# Antibody Fv design against 8-oxo-dGTP diphosphatase

The target is 8-oxo-dGTP diphosphatase from Acidobacteriota: MTTVAAGILRRNGEVLICRRAPGSSHAGKWEFPGGKVDGAETPAEALVRELDEELGIVASGLAEIDRYPFAYPGRVPILLVFFDVGSFSGEPENRVFGEIRWARPETFGQFDFLEGDAPLLLSHFGIRPPGMA

Starting Fv, with heavy chain (HC) and light chain (LC) each numbered sequentially: VH: DVQLQESGPSLVKPSQTLSLTCSVTGDSITDDEWSWIRKFPGNRLEYMGYVIDEEITYYNPSLKSRISITRDTSKNQYYLDLNSVTTEDTATYYCANGDSDYWGQGTLVTVSA VL: DIVLTQSPATLSVTPGNSVSLSCRASQSVYKLVHWYQQKSHESPRLLIKYSSELMSGIPSRFSGSGSGTDFTLSINSVETEDFGMYFCQQVLLYPLTFGGGTKLEIK

Co-folded model of the target and the binder:
Amino acid sequence: MTTVAAGILRRNGEVLICRRAPGSSHAGKWEFPGGKVDGAETPAEALVRELDEELGIVASGLAEIDRYPFAYPGRVPILLVFFDVGSFSGEPENRVFGEIRWARPETFGQFDFLEGDAPLLLSHFGIRPPGMA
Amino acid sequence: DVQLQESGPSLVKPSQTLSLTCSVTGDSITDDEWSWIRKFPGNRLEYMGYVIDEEITYYNPSLKSRISITRDTSKNQYYLDLNSVTTEDTATYYCANGDSDYWGQGTLVTVSA
Amino acid sequence: DIVLTQSPATLSVTPGNSVSLSCRASQSVYKLVHWYQQKSHESPRLLIKYSSELMSGIPSRFSGSGSGTDFTLSINSVETEDFGMYFCQQVLLYPLTFGGGTKLEIK
Repeated sequence: MTTVAAGILRRNGEVLICRRAPGSSHAGKWEFPGGKVDGAETPAEALVRELDEELGIVASGLAEIDRYPFAYPGRVPILLVFFDVGSFSGEPENRVFGEIRWARPETFGQFDFLEGDAPLLLSHFGIRPPGMA
Repeated sequence: DVQLQESGPSLVKPSQTLSLTCSVTGDSITDDEWSWIRKFPGNRLEYMGYVIDEEITYYNPSLKSRISITRDTSKNQYYLDLNSVTTEDTATYYCANGDSDYWGQGTLVTVSA
Repeated sequence: DIVLTQSPATLSVTPGNSVSLSCRASQSVYKLVHWYQQKSHESPRLLIKYSSELMSGIPSRFSGSGSGTDFTLSINSVETEDFGMYFCQQVLLYPLTFGGGTKLEIK
């Protein structure tokens, strides 16, 4: 099963969120930065590598806060693994996304996040998906 | 030139609360994480935890509910409280910034009856 | 928790010779290992971060290498001020953990 690691980066009460680039799958949707686990990497290793590649930062002090399978309609499931990132060095520099933004968690309901992120948003940020009774 | 300095008692009795202060000069504590590390007899180091603000802290699970790390930005200080100490908490206590490139001088705290 | 095993526990060396200190992690930590020096009655001093990044003000005779599980601190031409304790620390996952240390002493 493909594993995707993603990170929650915090600064001054804000969280870094990223908008997927035009021409990519789910273009225009928002996500937390990260990527696929390659080869023999652990999810934590993959996240550190992906944050360096995507944002030019060195992340450290990771704590796993959630993991769960998710499948888009007609697709095989992926395993999503989320980490709180305790520290990072450098200033995030957008190398791959359509946009990166520091946003307060209470505003997350204003952003169109990937469907796979909905469980994390509900359990860790209190954001209910649209249309839930 | 950032400087950190620990202060507090050098002797604490078992079952009491160990309380230490880290005074920071040369920079503001508002935008960084601030850590406590201790060194036991026999040279074993333990990362105890950190504080960024009143709502973002980390505590080593080995210390569980015994530890509290807080800060006072108006005094540019942060604090360690360790409850219900035993002789096994005897150690040299250090404060340090998040990158661990600035450390206090360390303060030996002995826990004995 | 990630366990770091340092070897040897004690390393005796004549000033002028070169040494290597080993740190092995119980699981991969990528390159996220720091190295500290601690002399008697002093606080730890950060020498190397992220396996190989030499800190400002640290002599160039110190160097670090490794990734994954195996890490090395090297001191080329040891000087008398280099004797003391050396610790590695992993900074990938909380709780952050330290190795048990290597004592570098005069032969």

All structures and binding outcomes here are computed predictions, not assay measurements.

## Step 1: LC Y30->N

LC Y30->N lowers computed binding relative to the starting design, which remains the working design. The tyrosine, in CDR-L1, lies against E45 and V48 on a target helix, whereas asparagine only grazes them. A short polar side chain probably covers this partly nonpolar surface less well.

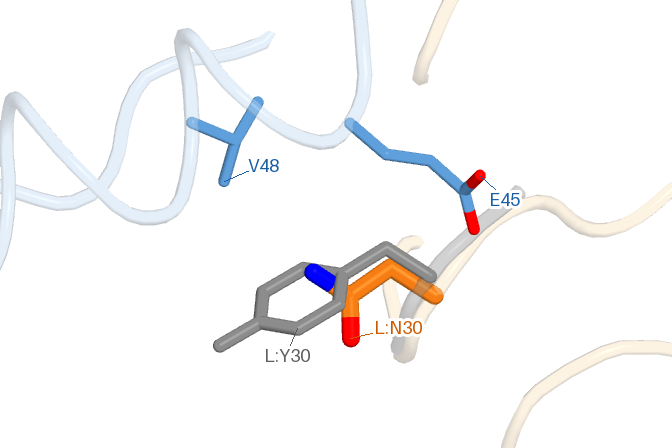
LC Y30->N beside target E45 and V48, with the old side chain gray, the new one orange and target residues blue. In every panel, a dashed line is a polar contact in that particular model; the text counts only contacts that most of the models share.

## Step 2: LC Y30->F, LC L92->G

With LC Y30->F and LC L92->G, the variant scores far below the working design and is dropped. No reliable pose emerges. LC L92, in CDR-L3, normally rests on target A44 and V48 while its backbone hydrogen-bonds to that of target G61 and L62. Glycine removes the side chain and may loosen the loop. That seems more disruptive than losing the LC Y30 hydroxyl, but the effects are not separated.

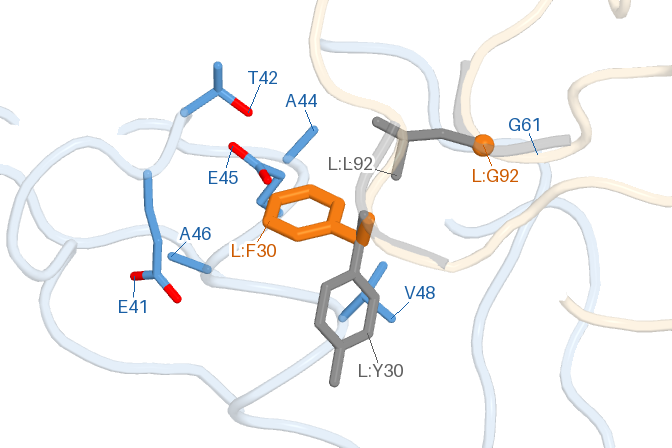
LC L92->G and Y30->F, overlaid on the earlier pose, near target A44, E45, V48 and G61.

## Step 3: LC Y50->Q, LC L92->F

Pairing LC Y50->Q with LC L92->F is predicted to be strongly deleterious, and neither is kept. The binder's placement becomes uncertain. Glutamine replaces the CDR-L2 ring that sits on target V58, and phenylalanine may be too bulky for the leucine's place by the target helix. Either could be responsible.

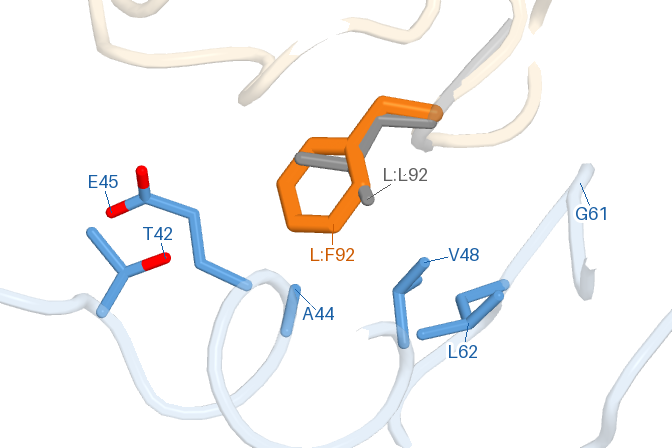
LC L92->F, superposed on the earlier pose, near target A44, V48, G61 and L62.

## Step 4: LC L32->A, LC L92->K, LC Y94->T

After LC L32->A, LC L92->K and LC Y94->T, computed binding goes down sharply, so the working design stands. Again there is no dependable pose. Both original leucines touch target V48, and LC Y94 lies over target G61. Shrinking two side chains and bringing a charge to a nonpolar patch plausibly removes too much hydrophobic contact.

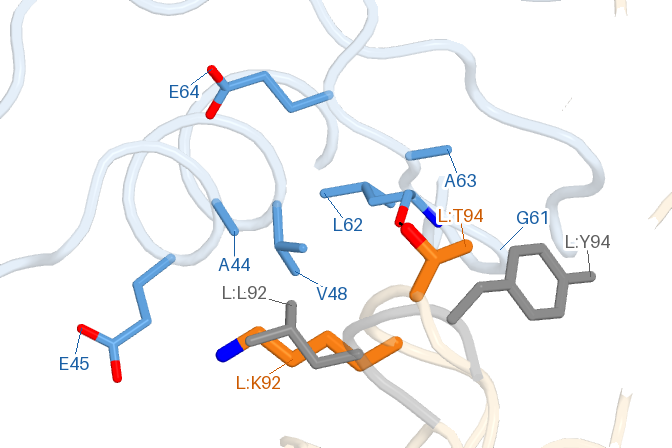
LC L92->K and Y94->T with target A44, V48, G61, L62 and A63.

## Step 5: HC D31->N, LC L32->W

For HC D31->N with LC L32->W, predicted affinity is much lower, and the pair is discarded. HC position 31, in CDR-H1, has no stable contact before or after. The tryptophan, in CDR-L1, still meets target V48, adds target S60 and hydrogen-bonds to the target A59 backbone, but the pose moves. Accommodating the large ring may cost more than its new contacts return.

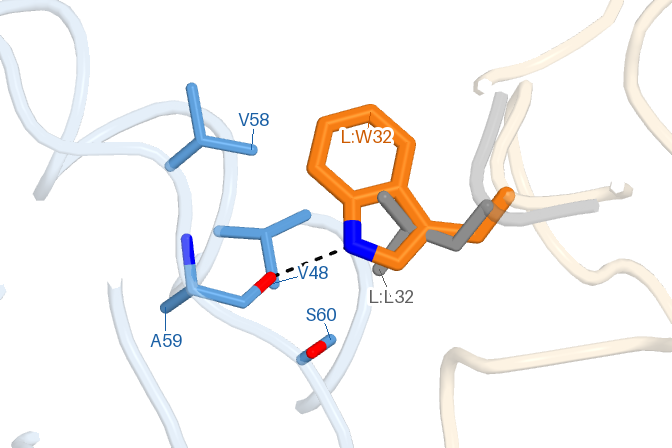
LC L32->W with target V48, V58, A59 and S60.

## Step 6: LC S28->Y, LC Y30->H, LC L92->S

The combination of LC S28->Y, LC Y30->H and LC L92->S scores far below the working design and is not kept. Its pose is unresolved. The mutations replace the CDR-L1 serine that hydrogen-bonds to target E45 and put smaller, more polar residues against target V48. All three original residues face the same helix, so the damage may be shared.

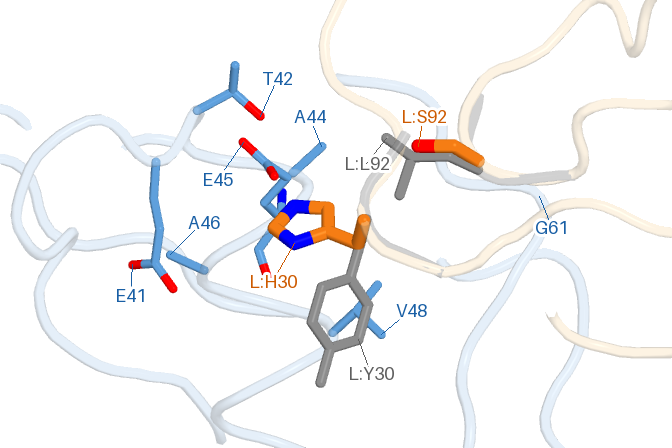
LC L92->S and Y30->H, placed on the earlier pose, near target A44, E45, V48 and G61.

## Step 7: HC D31->G

HC D31->G is predicted to be neutral, and the aspartate stays. Neither residue makes lasting contact with the target, which probably explains the indifference. This also hints that the tryptophan caused the loss in step 5, although asparagine is never tested alone.

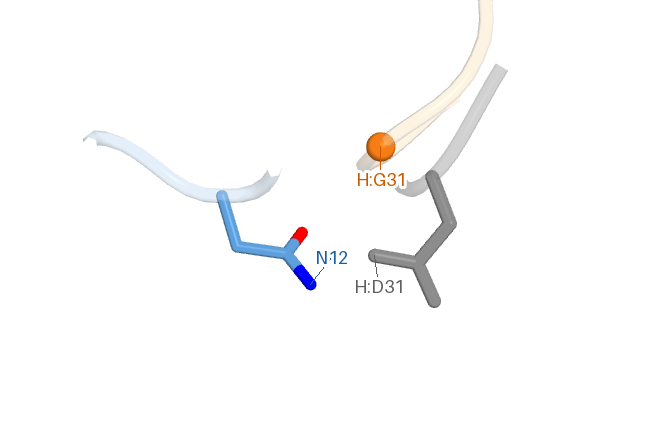
HC D31->G, shown with target N12.

## Step 8: LC V91->I, LC L92->A, LC Y94->P

Together, LC V91->I, LC L92->A and LC Y94->P send computed binding far down, and none is retained. No convincing pose is found. These CDR-L3 positions normally pair backbone to backbone with target G61 and L62. Proline lacks an amide hydrogen and restricts the loop, so it could upset that pairing, while alanine gives up most of the leucine's reach toward the helix.

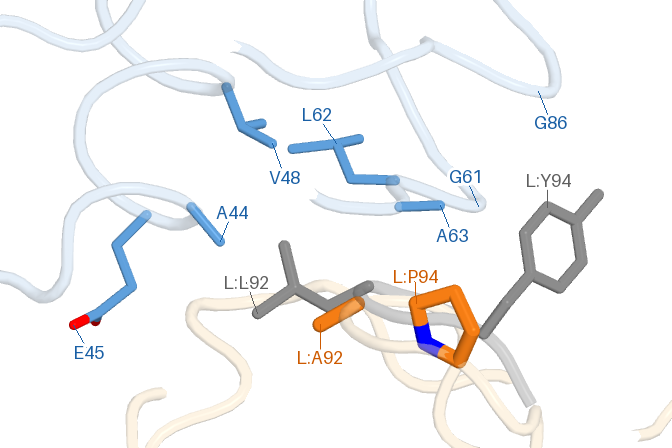
LC L92->A and Y94->P, overlaid on the earlier pose, near target A44, V48, G61 and L62.

## Step 9: LC L32->Y, LC Y94->F

LC L32->Y plus LC Y94->F leaves predicted affinity about the same, and the working design is unchanged. The new tyrosine spans target V48, V58 and S60 and hydrogen-bonds to the target A59 backbone. Phenylalanine keeps the backbone bond to target L62 but loses contact with target G61. In CDR-H2, HC I56 reaches target R10 and HC Y58 reaches target D84. Gains and losses may cancel.

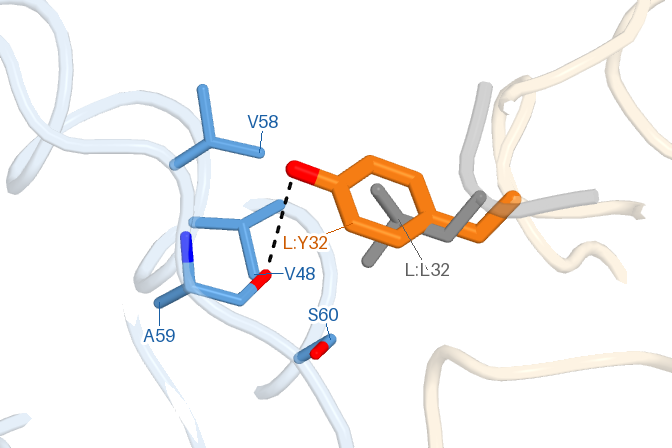
LC L32->Y with target V48, V58, A59 and S60.

## Step 10: HC Y50->F, LC Y50->F

The variant carrying HC Y50->F and LC Y50->F scores level with the working design and is not adopted. The LC ring still sits on target V58, while the HC residue, in CDR-H2, loses only a glancing touch on target G86. Neither hydroxyl appears important in this background.

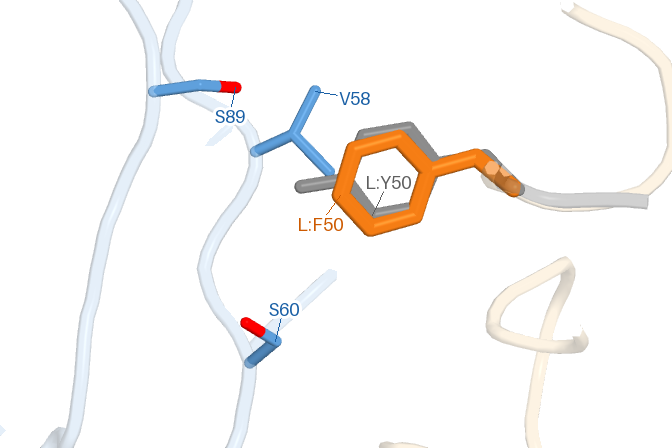
LC Y50->F with target V58, S60 and S89.

## Step 11: LC Y50->I

With LC Y50->I, predicted affinity is lower, so tyrosine remains. Isoleucine also contacts target V58, so the contacts alone do not explain the drop. Given that phenylalanine is tolerated, a flat ring probably suits this surface better than a branched aliphatic side chain.

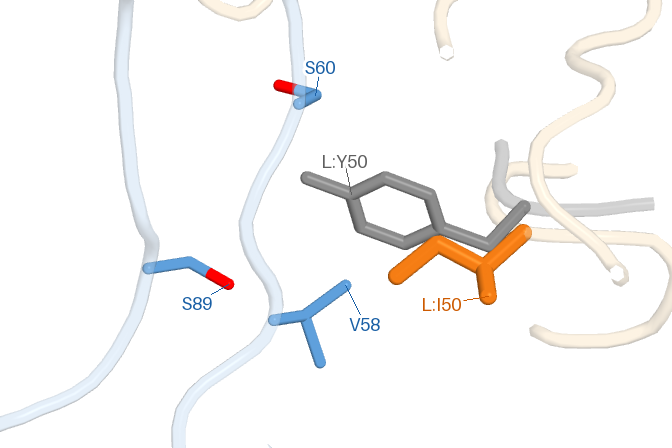
LC Y50->I with target V58, S60 and S89.

## Step 12: HC D99->H

HC D99->H is predicted to be beneficial and enters the working design. The aspartate, in CDR-H3, has no persistent contact, whereas histidine brushes the target strand at S87, F88 and S89. Such light contact explains little. Removing a negative charge near the interface may also help.

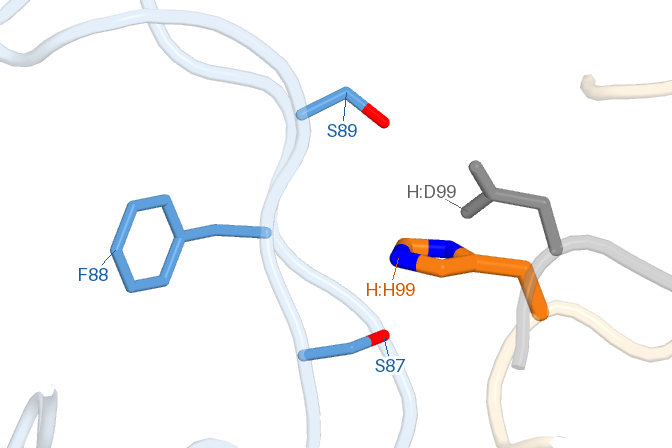
HC D99->H with target S87, F88 and S89.

## Step 13: LC Y94->E

On LC Y94->E, computed binding goes up, and the mutation is carried forward. Glutamate retains the contact with target G61 and the backbone bond to target L62, and extends to target A63. LC Y30 also gains a backbone hydrogen bond with target E45. No salt bridge appears, so the benefit may come from a flexible side chain lying along the strand rather than from its charge.

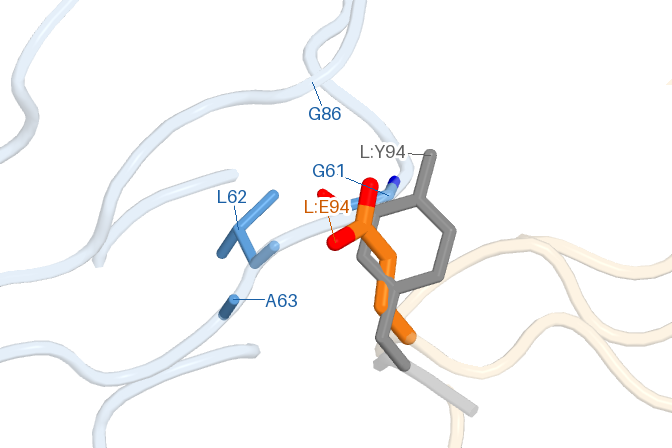
LC Y94->E with target G61, L62, A63 and G86.

## Step 14: HC I56->V, LC V91->A, LC E94->M

Combining HC I56->V, LC V91->A and LC E94->M scores above the working design, and all three are kept. Methionine adds packing against target L62 to the glutamate's contacts, as suits a flexible nonpolar chain. Alanine gives up target S60 but preserves the backbone bond to target G61, and HC V56 stays on target R10.

Elsewhere, HC E33 settles against target G86 and S87, HC Y50 meets target G86, and the LC Y30 backbone bond disappears. This step cannot apportion credit among the mutations.

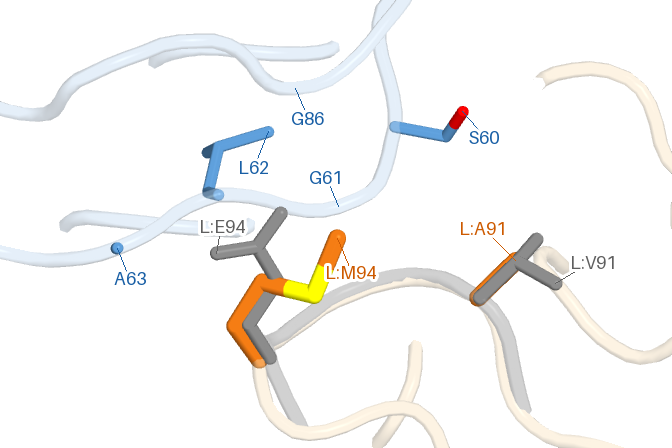
LC E94->M and V91->A with target S60, G61, L62, A63 and G86.

## Step 15: HC I52->Y, LC Y30->L

With HC I52->Y and LC Y30->L, predicted affinity is higher, and both join the working design. HC I52, in CDR-H2, only skims target G86, whereas tyrosine lies against target R10 and hydrogen-bonds to the loop backbone at target N12 and G13. LC L30 keeps the packing on target E45 and V48 that asparagine largely lost.

Contacts lapse between HC E33 and target S87, HC H99 and target S89, and LC L32 and target S60. The new tyrosine is the likelier source of the gain, but it is not tested alone.

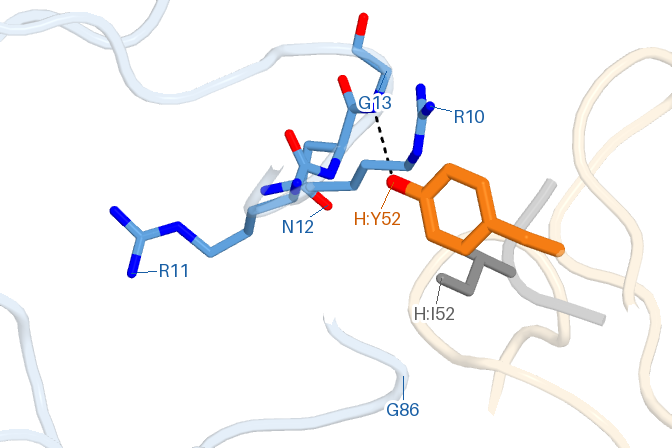
HC I52->Y with target R10, N12, G13 and G86.

## Step 16: LC M94->E

LC M94->E makes computed binding fall steeply, so methionine stays. Glutamate keeps target G61 and the backbone bond to target L62, but loses the packing on target L62 and A63, which supports a real contribution from methionine. In step 13, glutamate replaced tyrosine and did reach target A63. Its value evidently depends on what it replaces, and perhaps on the surrounding mutations.

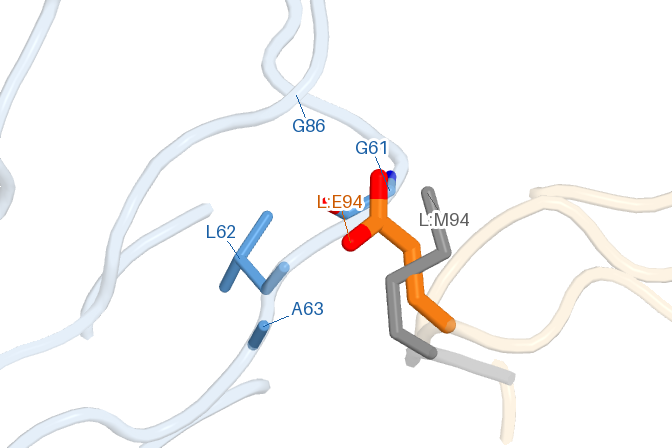
LC M94->E with target G61, L62, A63 and G86.

## Final design

The best design comes from step 15 and carries HC I52->Y, I56->V and D99->H with LC Y30->L, V91->A and Y94->M. Its predicted affinity is far higher than that of the start, and its interface is modelled with confidence.

Final sequence: VH: DVQLQESGPSLVKPSQTLSLTCSVTGDSITDDEWSWIRKFPGNRLEYMGYVYDEEVTYYNPSLKSRISITRDTSKNQYYLDLNSVTTEDTATYYCANGHSDYWGQGTLVTVSA VL: DIVLTQSPATLSVTPGNSVSLSCRASQSVLKLVHWYQQKSHESPRLLIKYSSELMSGIPSRFSGSGSGTDFTLSINSVETEDFGMYFCQQALLMPLTFGGGTKLEIK

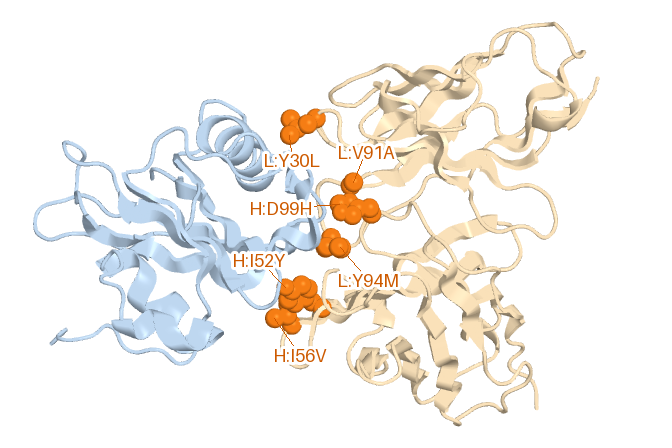
The final complex, with the target pale blue, the binder pale orange and side chains that differ from the start as orange spheres.

## What the target wants from a binder

The predictions favor a CDR-L3 whose backbone, at LC 91, 92 and 94, pairs with target G61 and L62. Alanine is enough at LC 91, leucines at LC 92 and 93 cover target A44, and flexible, nonpolar methionine is preferred at LC 94. Every variant replacing LC L92 loses a reliable pose, though each also carries other mutations.

On the target helix, the models favor leucine or tyrosine at LC 30 and leucine at LC 32 against V48, with LC S28 hydrogen-bonding to E45. Target V58 appears to prefer an aromatic ring at LC 50.

On the heavy chain, the favored arrangement sets Y52 and V56 against target R10, with Y52 bonding to the adjoining loop. Histidine is preferred to aspartate at HC 99, despite little contact. In the final model, HC Y58 rests on target A63, HC Y50 hydrogen-bonds to target D84 and LC Y50 to target S89, so those hydroxyls may matter more than step 10 suggests.

The predictions argue against asparagine at LC 30, isoleucine at LC 50 and glutamate in place of LC M94. With less certainty, they also disfavor tryptophan at LC 32 and replacing LC L92.